# Shaping a nanobody against an Aspergillus CFEM protein

An aspartate on a target helix stands out at this site, offering hydrogen bonds to both CDR2 and CDR3 of the starting nanobody. The target is an extracellular membrane CFEM domain-containing protein from Aspergillus, possibly just one domain of it.

Target sequence: MSPRHQSHLDKCPATVRIPPINIWTTTDVAAFPNDHTYLSSMSECCGETANITLYNKRCARFCNTSGNTTDVVDCLQNAGLTKATSYHNDNGGKSAASSLSKPAWGLIMMVVWSLIAGTL

Starting nanobody: QVQLVESGGGLVQAGDSLRVSCAGSGFTFSSYVMGWFRQAPGKEREFVASIYRFGIAGYADSVRGRFTISRDNAESMMYLQMNSLKPEDTAVYYCAAILFGSGSSRTPESYQYWGQGTQVTVSS

Here is the predicted structure of the unmutated complex.
């Protein structure tokens, strides 16, 4: 069903920007366009149980990698996501909201913590 | 005991095609990324192609468009169809296996299991 052309991609940057480092769970990520044509390929390349997170106004997705980043990117590019790339940052996975196992809960916990500290 | 056994190597002329095969046993074939590597005399072993569990494939730039990797998980077989062969493709070709998710499929040092190799010789 997924259309070959997804209109949300028309307004996206030509390059895949670095995902917000504070939501990484490790120091390395593979990042790629949010092209619904390749959803099953994303799962195969990142791993069937891997979290594949939307960012940049639905333009892109990323998955955390661990020692296999080059292979994941190569897998994605060969599947057809030719703009797939990788990013490394030593601060990945070290966020104060480090338990962003689910983005909504992690963000809620950070906001609540800040409000509590402000009222005391 | 894990075994990888290559077959199908031989002597061909430039421009010819050849298909090499790899039979795997002693492990759950469908859980592994499979790879082809090659080594010419006096050179380091180099990546040729890899194929993920469900058929996504990667190629070295020197063979892209000429070689096609494939796998048959039901028969525990992997294949490399080599078209438009050149003298620089002359090498021993090795089958290798790496558990999905455990390392880079392009790096020989990451691979857990290796075959003994099959010789491919391309004469001009």
């Amino acid at each position: 069903m997924s259309p070959r052309h997804q209109s949300h991609l028309d307004k996206c940057p030509a390059t895949v920007r670095i995902p917000p480092i504070n939501i990484w769970t490790t120091t390395d990520v593979a990042a790629f366009p949010n092209d619904h044509t390749y959803l099953s390929s994303m799962s195969e390349c990142c791993g069937e149980t891997a979290n594949i997170t939307l960012y940049n106004k639905r333009c892109a997705r990323f998955c955390n990698t661990s020692g296999n980043t080059t292979d994941v990117v190569d897998c994605l590019q060969n599947a057809g996501l030719t703009k797939a790339t990788s990013y490394h940052n030593d601060n990945g996975g070290k966020s104060a909201a480090s338990s962003l196992s689910k983005p909504a809960w992690g963000l809620i916990m950070m906001v609540v913590w800040s409000l509590i500290a402000g009222t005391l | 005991q894990v075994q990888l056994v290559e077959s199908g190597g031989g002597l061909v002329q430039a421009g010819d095609s050849l298909r090499v095969s790899c039979a795997g046993s002693g492990f759950t074939f469908s859980s592994y990324v499979m790879g082809w590597f090659r080594q010419a005399p006096g050179k380091e072993r180099e990546f040729v192609a890899s194929i993920y569990r469900f058929g996504i494939a990667g190629y070295a730039d020197s063979v892209r468009g000429r070689f096609t990797i494939s796998r048959d998980n039901a028969e525990s077989m992997m294949y490399l169809q080599m078209n438009s062969l050149k003298p620089e493709d002359t090498a021993v070709y090795y089958c290798a296996a790496i558990l999905f998710g455990s390392g880079s499929s392009r790096t020989p040092e990451s691979y857990q299991y290796w075959g003994q190799g099959t010789q491919v010789t391309v004469s001009s």

Numbering runs sequentially along each chain, without an antibody scheme. The aspartate, D71, initially hydrogen-bonds to binder Y52 and S105. Binder I56 lies against target S41, E44, C75, N78 and A79, while binder R106 forms a salt bridge with target D74.

All structures here are modeled, and every effect on binding is an estimate that no experiment has checked. Each candidate is compared with the template, the best design so far.

## 1. S104Y

What does replacing serine with tyrosine at CDR3 position 104 do?

Prediction: The candidate is expected to be a stronger binder and becomes the template. Serine only grazes target G67 and D71, whereas tyrosine rests against T70, D71 and D74, so broader coverage probably helps. Binder R53 also gains a salt bridge to target E48.

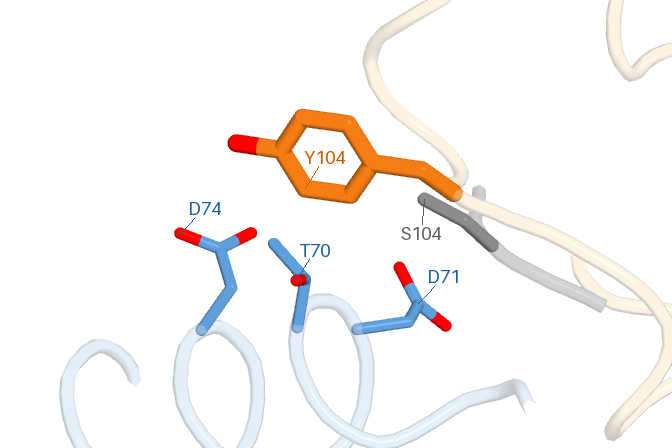
S104Y with target T70, D71 and D74, showing the old side chain in gray, the new in orange and target residues in blue. The close-ups each come from a single predicted structure, whose polar contacts are dashed; the discussion ignores those that don't recur across predictions.

## 2. A57T

How does threonine compare with alanine at CDR2 position 57?

Prediction: It underperforms badly in silico. Alanine makes only glancing contact with target N78, and the mutant has no reliable placement. A branched side chain may fit poorly in this template.

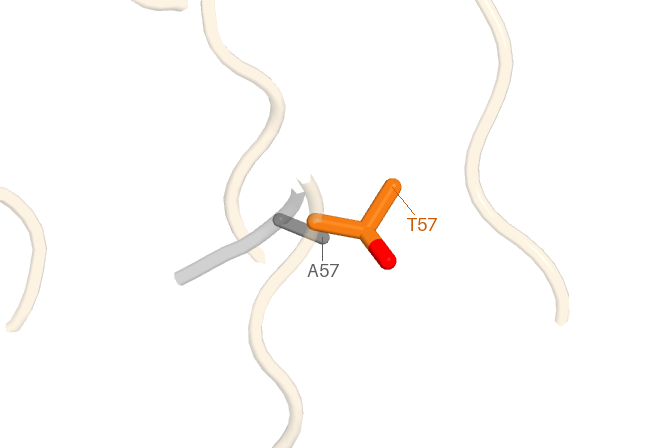
A57T, with no target residue near enough to draw.

## 3. F54A

What happens when F54 in CDR2 shrinks to alanine?

Prediction: The candidate is predicted to bind far more weakly. Phenylalanine lies against target E44 and E48, and its backbone hydrogen-bonds to E44. Alanine yields no convincing complex, perhaps because a methyl group covers too little of the glutamates' carbon chains.

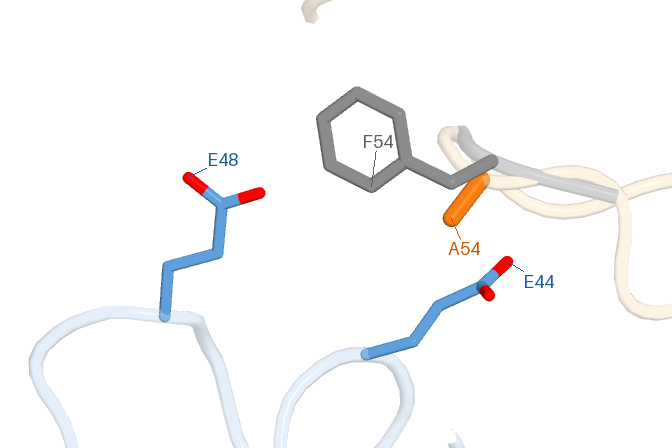
F54A laid onto the earlier design's pose, with target E44 and E48.

## 4. R53Y

Can tyrosine stand in for R53 in CDR2?

Prediction: The calculation strongly disfavors it. Arginine forms a salt bridge with target E48, which neutral tyrosine cannot do. Losing that charge may explain why no dependable binding mode emerges.

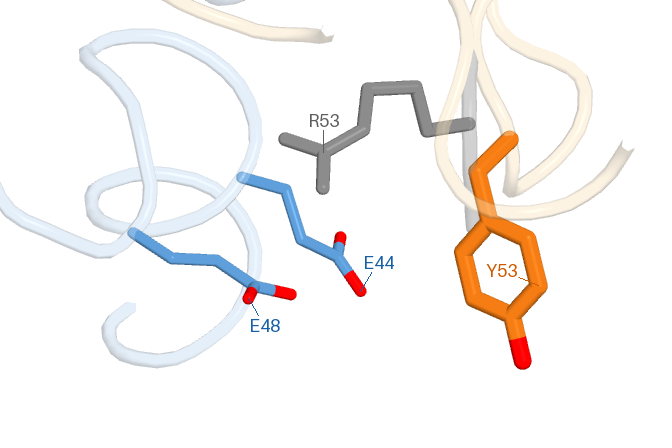
R53Y beside target E44 and E48.

## 5. A57L

How does leucine fare at binder position 57?

Prediction: A much weaker binder is expected. Alanine just brushes target N78, and the leucine variant cannot be placed with confidence. Its bulk may be hard to accommodate, though the contacts do not establish this.

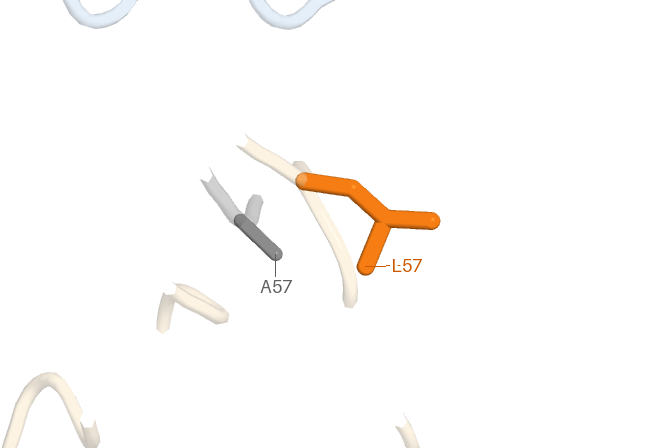
A57L, with no target residue within drawing distance.

## 6. Y52I, G55N, S105A

What follows from combining Y52I and G55N in CDR2 with S105A in CDR3?

Prediction: The combination underperforms by a wide margin in silico. In the template, Y52 contacts target E44, D71 and C75, both Y52 and S105 hydrogen-bond to D71, and the G55 backbone bonds to E44. The mutant has no clear placement. Lost hydroxyls or lost glycine flexibility could be responsible, but no mutation is isolated.

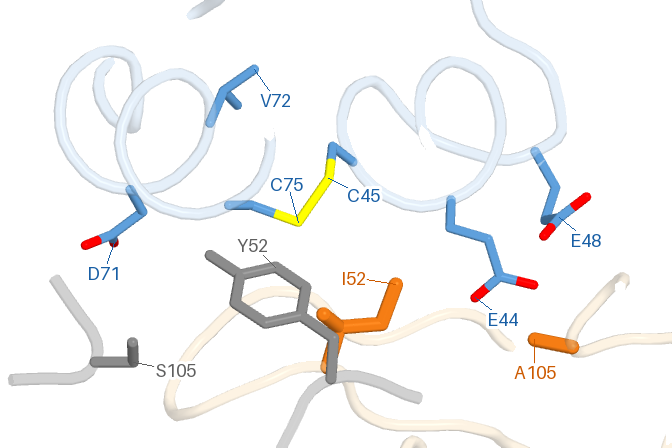
Y52I and S105A with target E44, C45, E48, D71, V72 and C75.

## 7. S105K

Does lysine suit CDR3 position 105?

Prediction: Binding is predicted to be far weaker. Serine hydrogen-bonds to target D71 through both backbone and side chain. Lysine gives no credible complex despite its complementary charge, suggesting that short hydrogen-bond geometry matters more here.

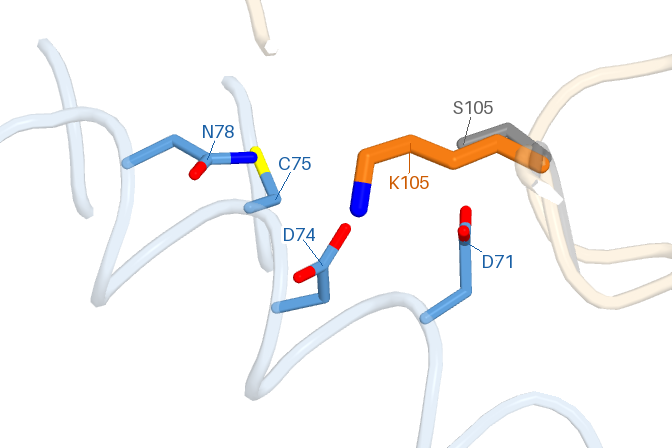
S105K laid onto the earlier design's pose, with target D71, D74, C75 and N78.

## 8. G58H

What if G58 in CDR2 becomes histidine?

Prediction: The mutation is heavily disfavored by the calculation. Glycine scarcely reaches target N78, and the variant's position is uncertain. The ring may crowd the interface or alter the loop's shape.

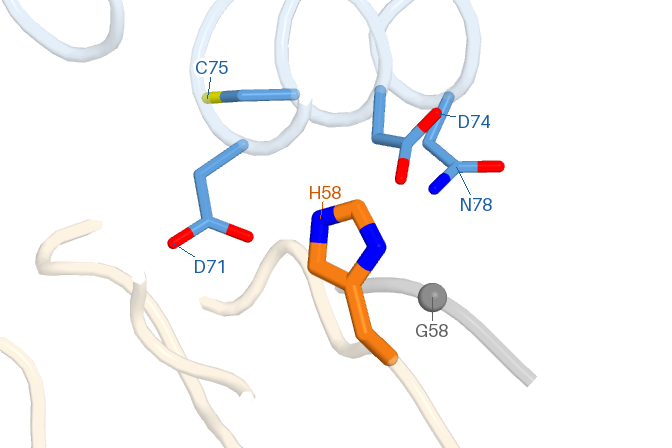
G58H near target D71, D74, C75 and N78.

## 9. R53K, F54N, G101L

How do R53K and F54N in CDR2 behave alongside G101L in CDR3?

Prediction: This candidate is expected to be a much weaker binder. In the template, R53 pairs with target E48, F54 covers E44 and E48, and G101 skims N68. The mutant keeps the positive charge but loses a nonpolar ring and a flexible glycine. No trustworthy complex results, and the causes cannot be separated.

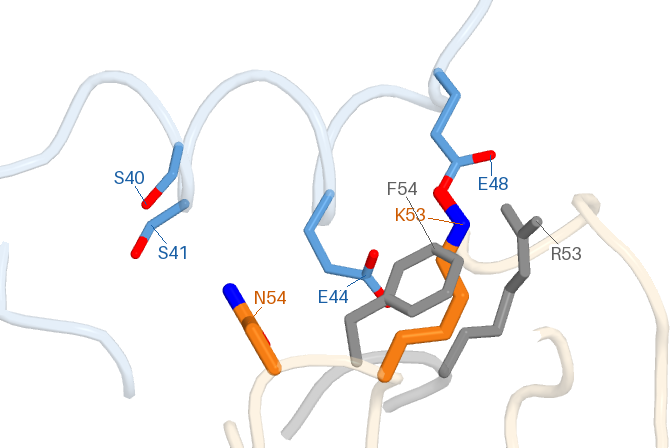
R53K and F54N with target S40, S41, E44 and E48.

## 10. Y104F

What does phenylalanine do in place of binder Y104?

Prediction: It sharply underperforms in silico. Tyrosine sits against target T70, D71 and D74, while phenylalanine leaves the binding mode unresolved. Only the hydroxyl differs, suggesting that this polar, acidic patch prefers a ring with a polar tip.

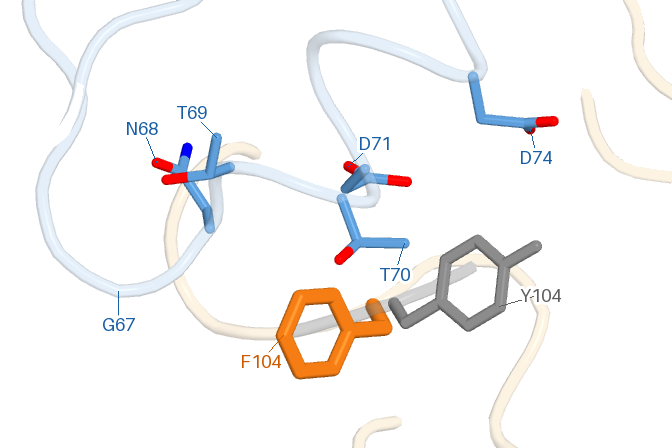
Y104F with target G67, N68, T69, T70, D71 and D74.

## 11. F54L

What does leucine do in place of binder F54?

Prediction: The candidate is predicted to bind more tightly, and F54L joins S104Y in the template. Leucine keeps the packing and backbone hydrogen bond with target E44 but gives up E48, against which binder R53 now rests. Binder Y52 gains contact with target C45 and binder F100 with C46, while binder I56 loses target N78. Given the alanine result, this position seems to need nonpolar bulk without requiring a ring.

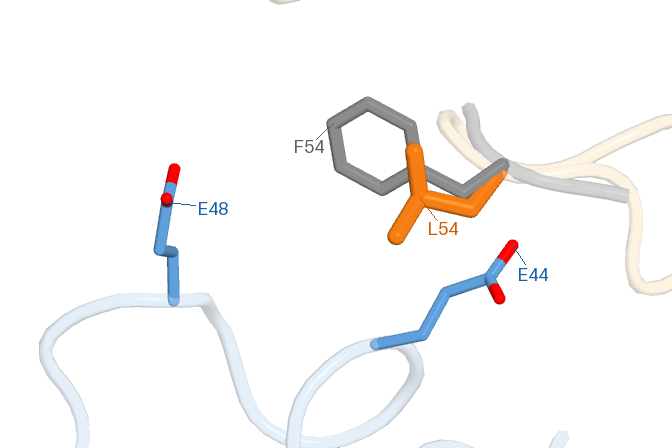
F54L beside target E44 and E48.

## 12. L54P, F100I, S102R

What comes of L54P in CDR2 together with F100I and S102R in CDR3?

Prediction: The calculation disfavors the set by a large margin. In the template, L54 engages target E44, F100 lies along target C45, C46 and G47, and S102 has no lasting contact. The mutant has no reliable placement. Proline may distort CDR2, but either CDR3 mutation could also contribute.

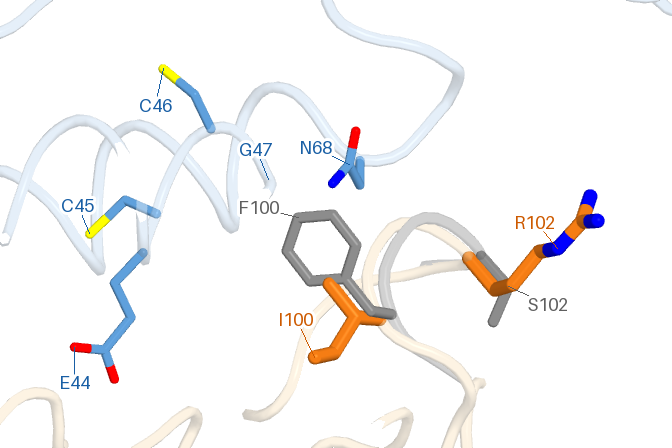
F100I and S102R laid onto the earlier design's pose, with target E44, C45, C46, G47 and N68.

## 13. R53N, Y104F, S105N

How does the binder respond to R53N in CDR2 plus Y104F and S105N in CDR3?

Prediction: It is expected to bind far more weakly. In this template, R53 rests on target E48, Y104 contacts T70 and D71 and hydrogen-bonds to D74, and S105 bonds to D71. No convincing complex emerges. Y104F was strongly disfavored alone and may suffice, leaving the other mutations' effects unknown.

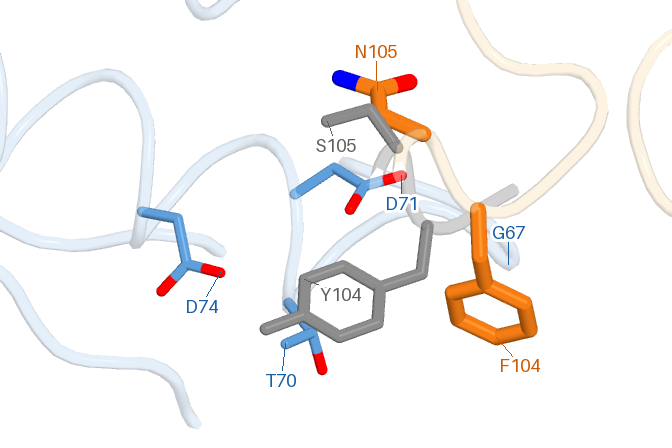
Y104F and S105N with target G67, T70, D71 and D74.

## 14. A57T

How does A57T fare in the template carrying L54?

Prediction: It again underperforms greatly in silico. Alanine still only grazes target N78, and the variant's placement is uncertain. Such a light contact does not explain so large a change.

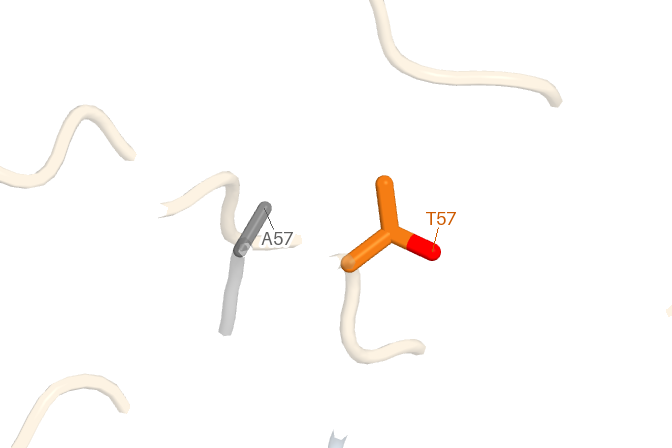
A57T, with no target residue close enough to show.

## 15. A57T, I98G, S102G

What happens when A57T accompanies I98G and S102G in CDR3?

Prediction: The candidate outperforms the template in silico, and all three mutations are carried forward. The binder shifts on the target. The T57 backbone hydrogen-bonds to target N78, which alanine only brushed. G102 makes a backbone-to-backbone hydrogen bond with target E44 where serine had no stable contact, and position 98 has none before or after.

Binder R53 gains packing, a backbone hydrogen bond and a salt bridge with target E44. Binder Y52 loses its packing against target C45 and D71 and its bond to the D71 backbone. The glycines may let CDR3 rearrange into a fit that accepts threonine, but no single mutation can take the credit.

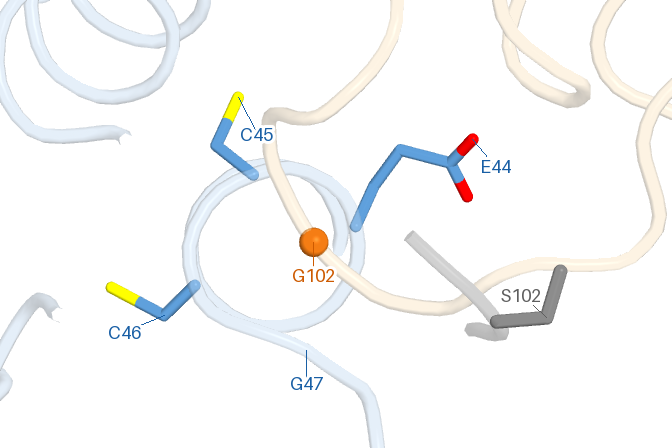
S102G with the old binder laid onto the new pose, beside target E44, C45, C46 and G47.

## 16. S105K

Does lysine suit binder position 105 in the shifted arrangement?

Prediction: The calculation strongly disfavors it, and the template stands. Serine still holds target D71 through backbone and side chain, while lysine again gives no dependable complex. It is probably too long to reproduce that geometry.

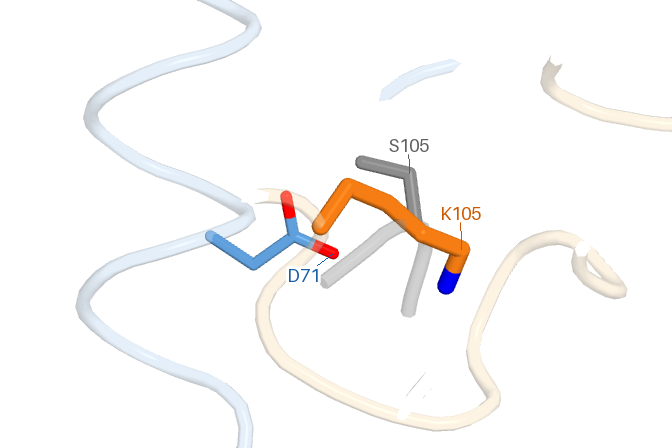
S105K beside target D71.

## Which design leads overall?

Candidate 15, carrying F54L, A57T, I98G, S102G and S104Y, is predicted to bind far more tightly than the starting nanobody, and its interface is modeled with confidence.

Final sequence: QVQLVESGGGLVQAGDSLRVSCAGSGFTFSSYVMGWFRQAPGKEREFVASIYRLGITGYADSVRGRFTISRDNAESMMYLQMNSLKPEDTAVYYCAAGLFGGGYSRTPESYQYWGQGTQVTVSS

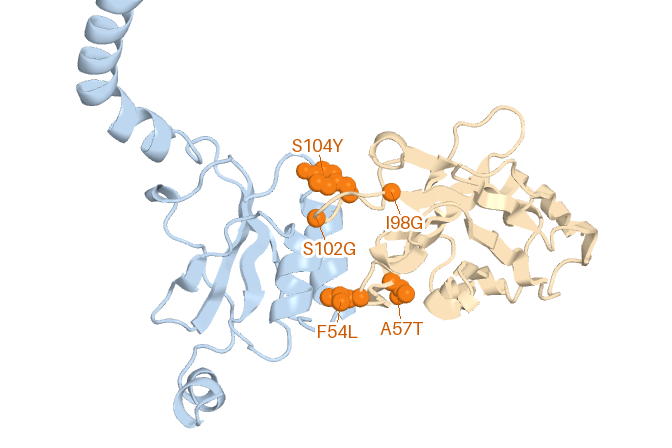
The final complex, with the target in pale blue, the binder in pale orange and side chains that differ from the start as orange spheres.

## What does this target want from a binder?

The predictions favor hydrogen-bond donors and well-placed positive charges facing the target's acidic helices. Binder Y52 and S105 bond to target D71, R106 pairs with target D74, and R53 pairs with target E44 and E48. Aliphatic side chains supply packing, with binder L54 against target S40 and E44, and I56 reaching from target S41 and E44 to C75, N78 and A79.

Tyrosine is favored at binder position 104, although it ends up against target N68 and its hydroxyl is not retested there. The backbones of binder G102 and G103 bond to those of target E44 and C45. T57 is favored only together with G98 and G102.

The predictions argue against tyrosine at binder position 53, alanine at 54, leucine or a lone threonine at 57, histidine at 58 and phenylalanine at 104. At 105 they favor keeping the small serine over lysine, even next to an aspartate.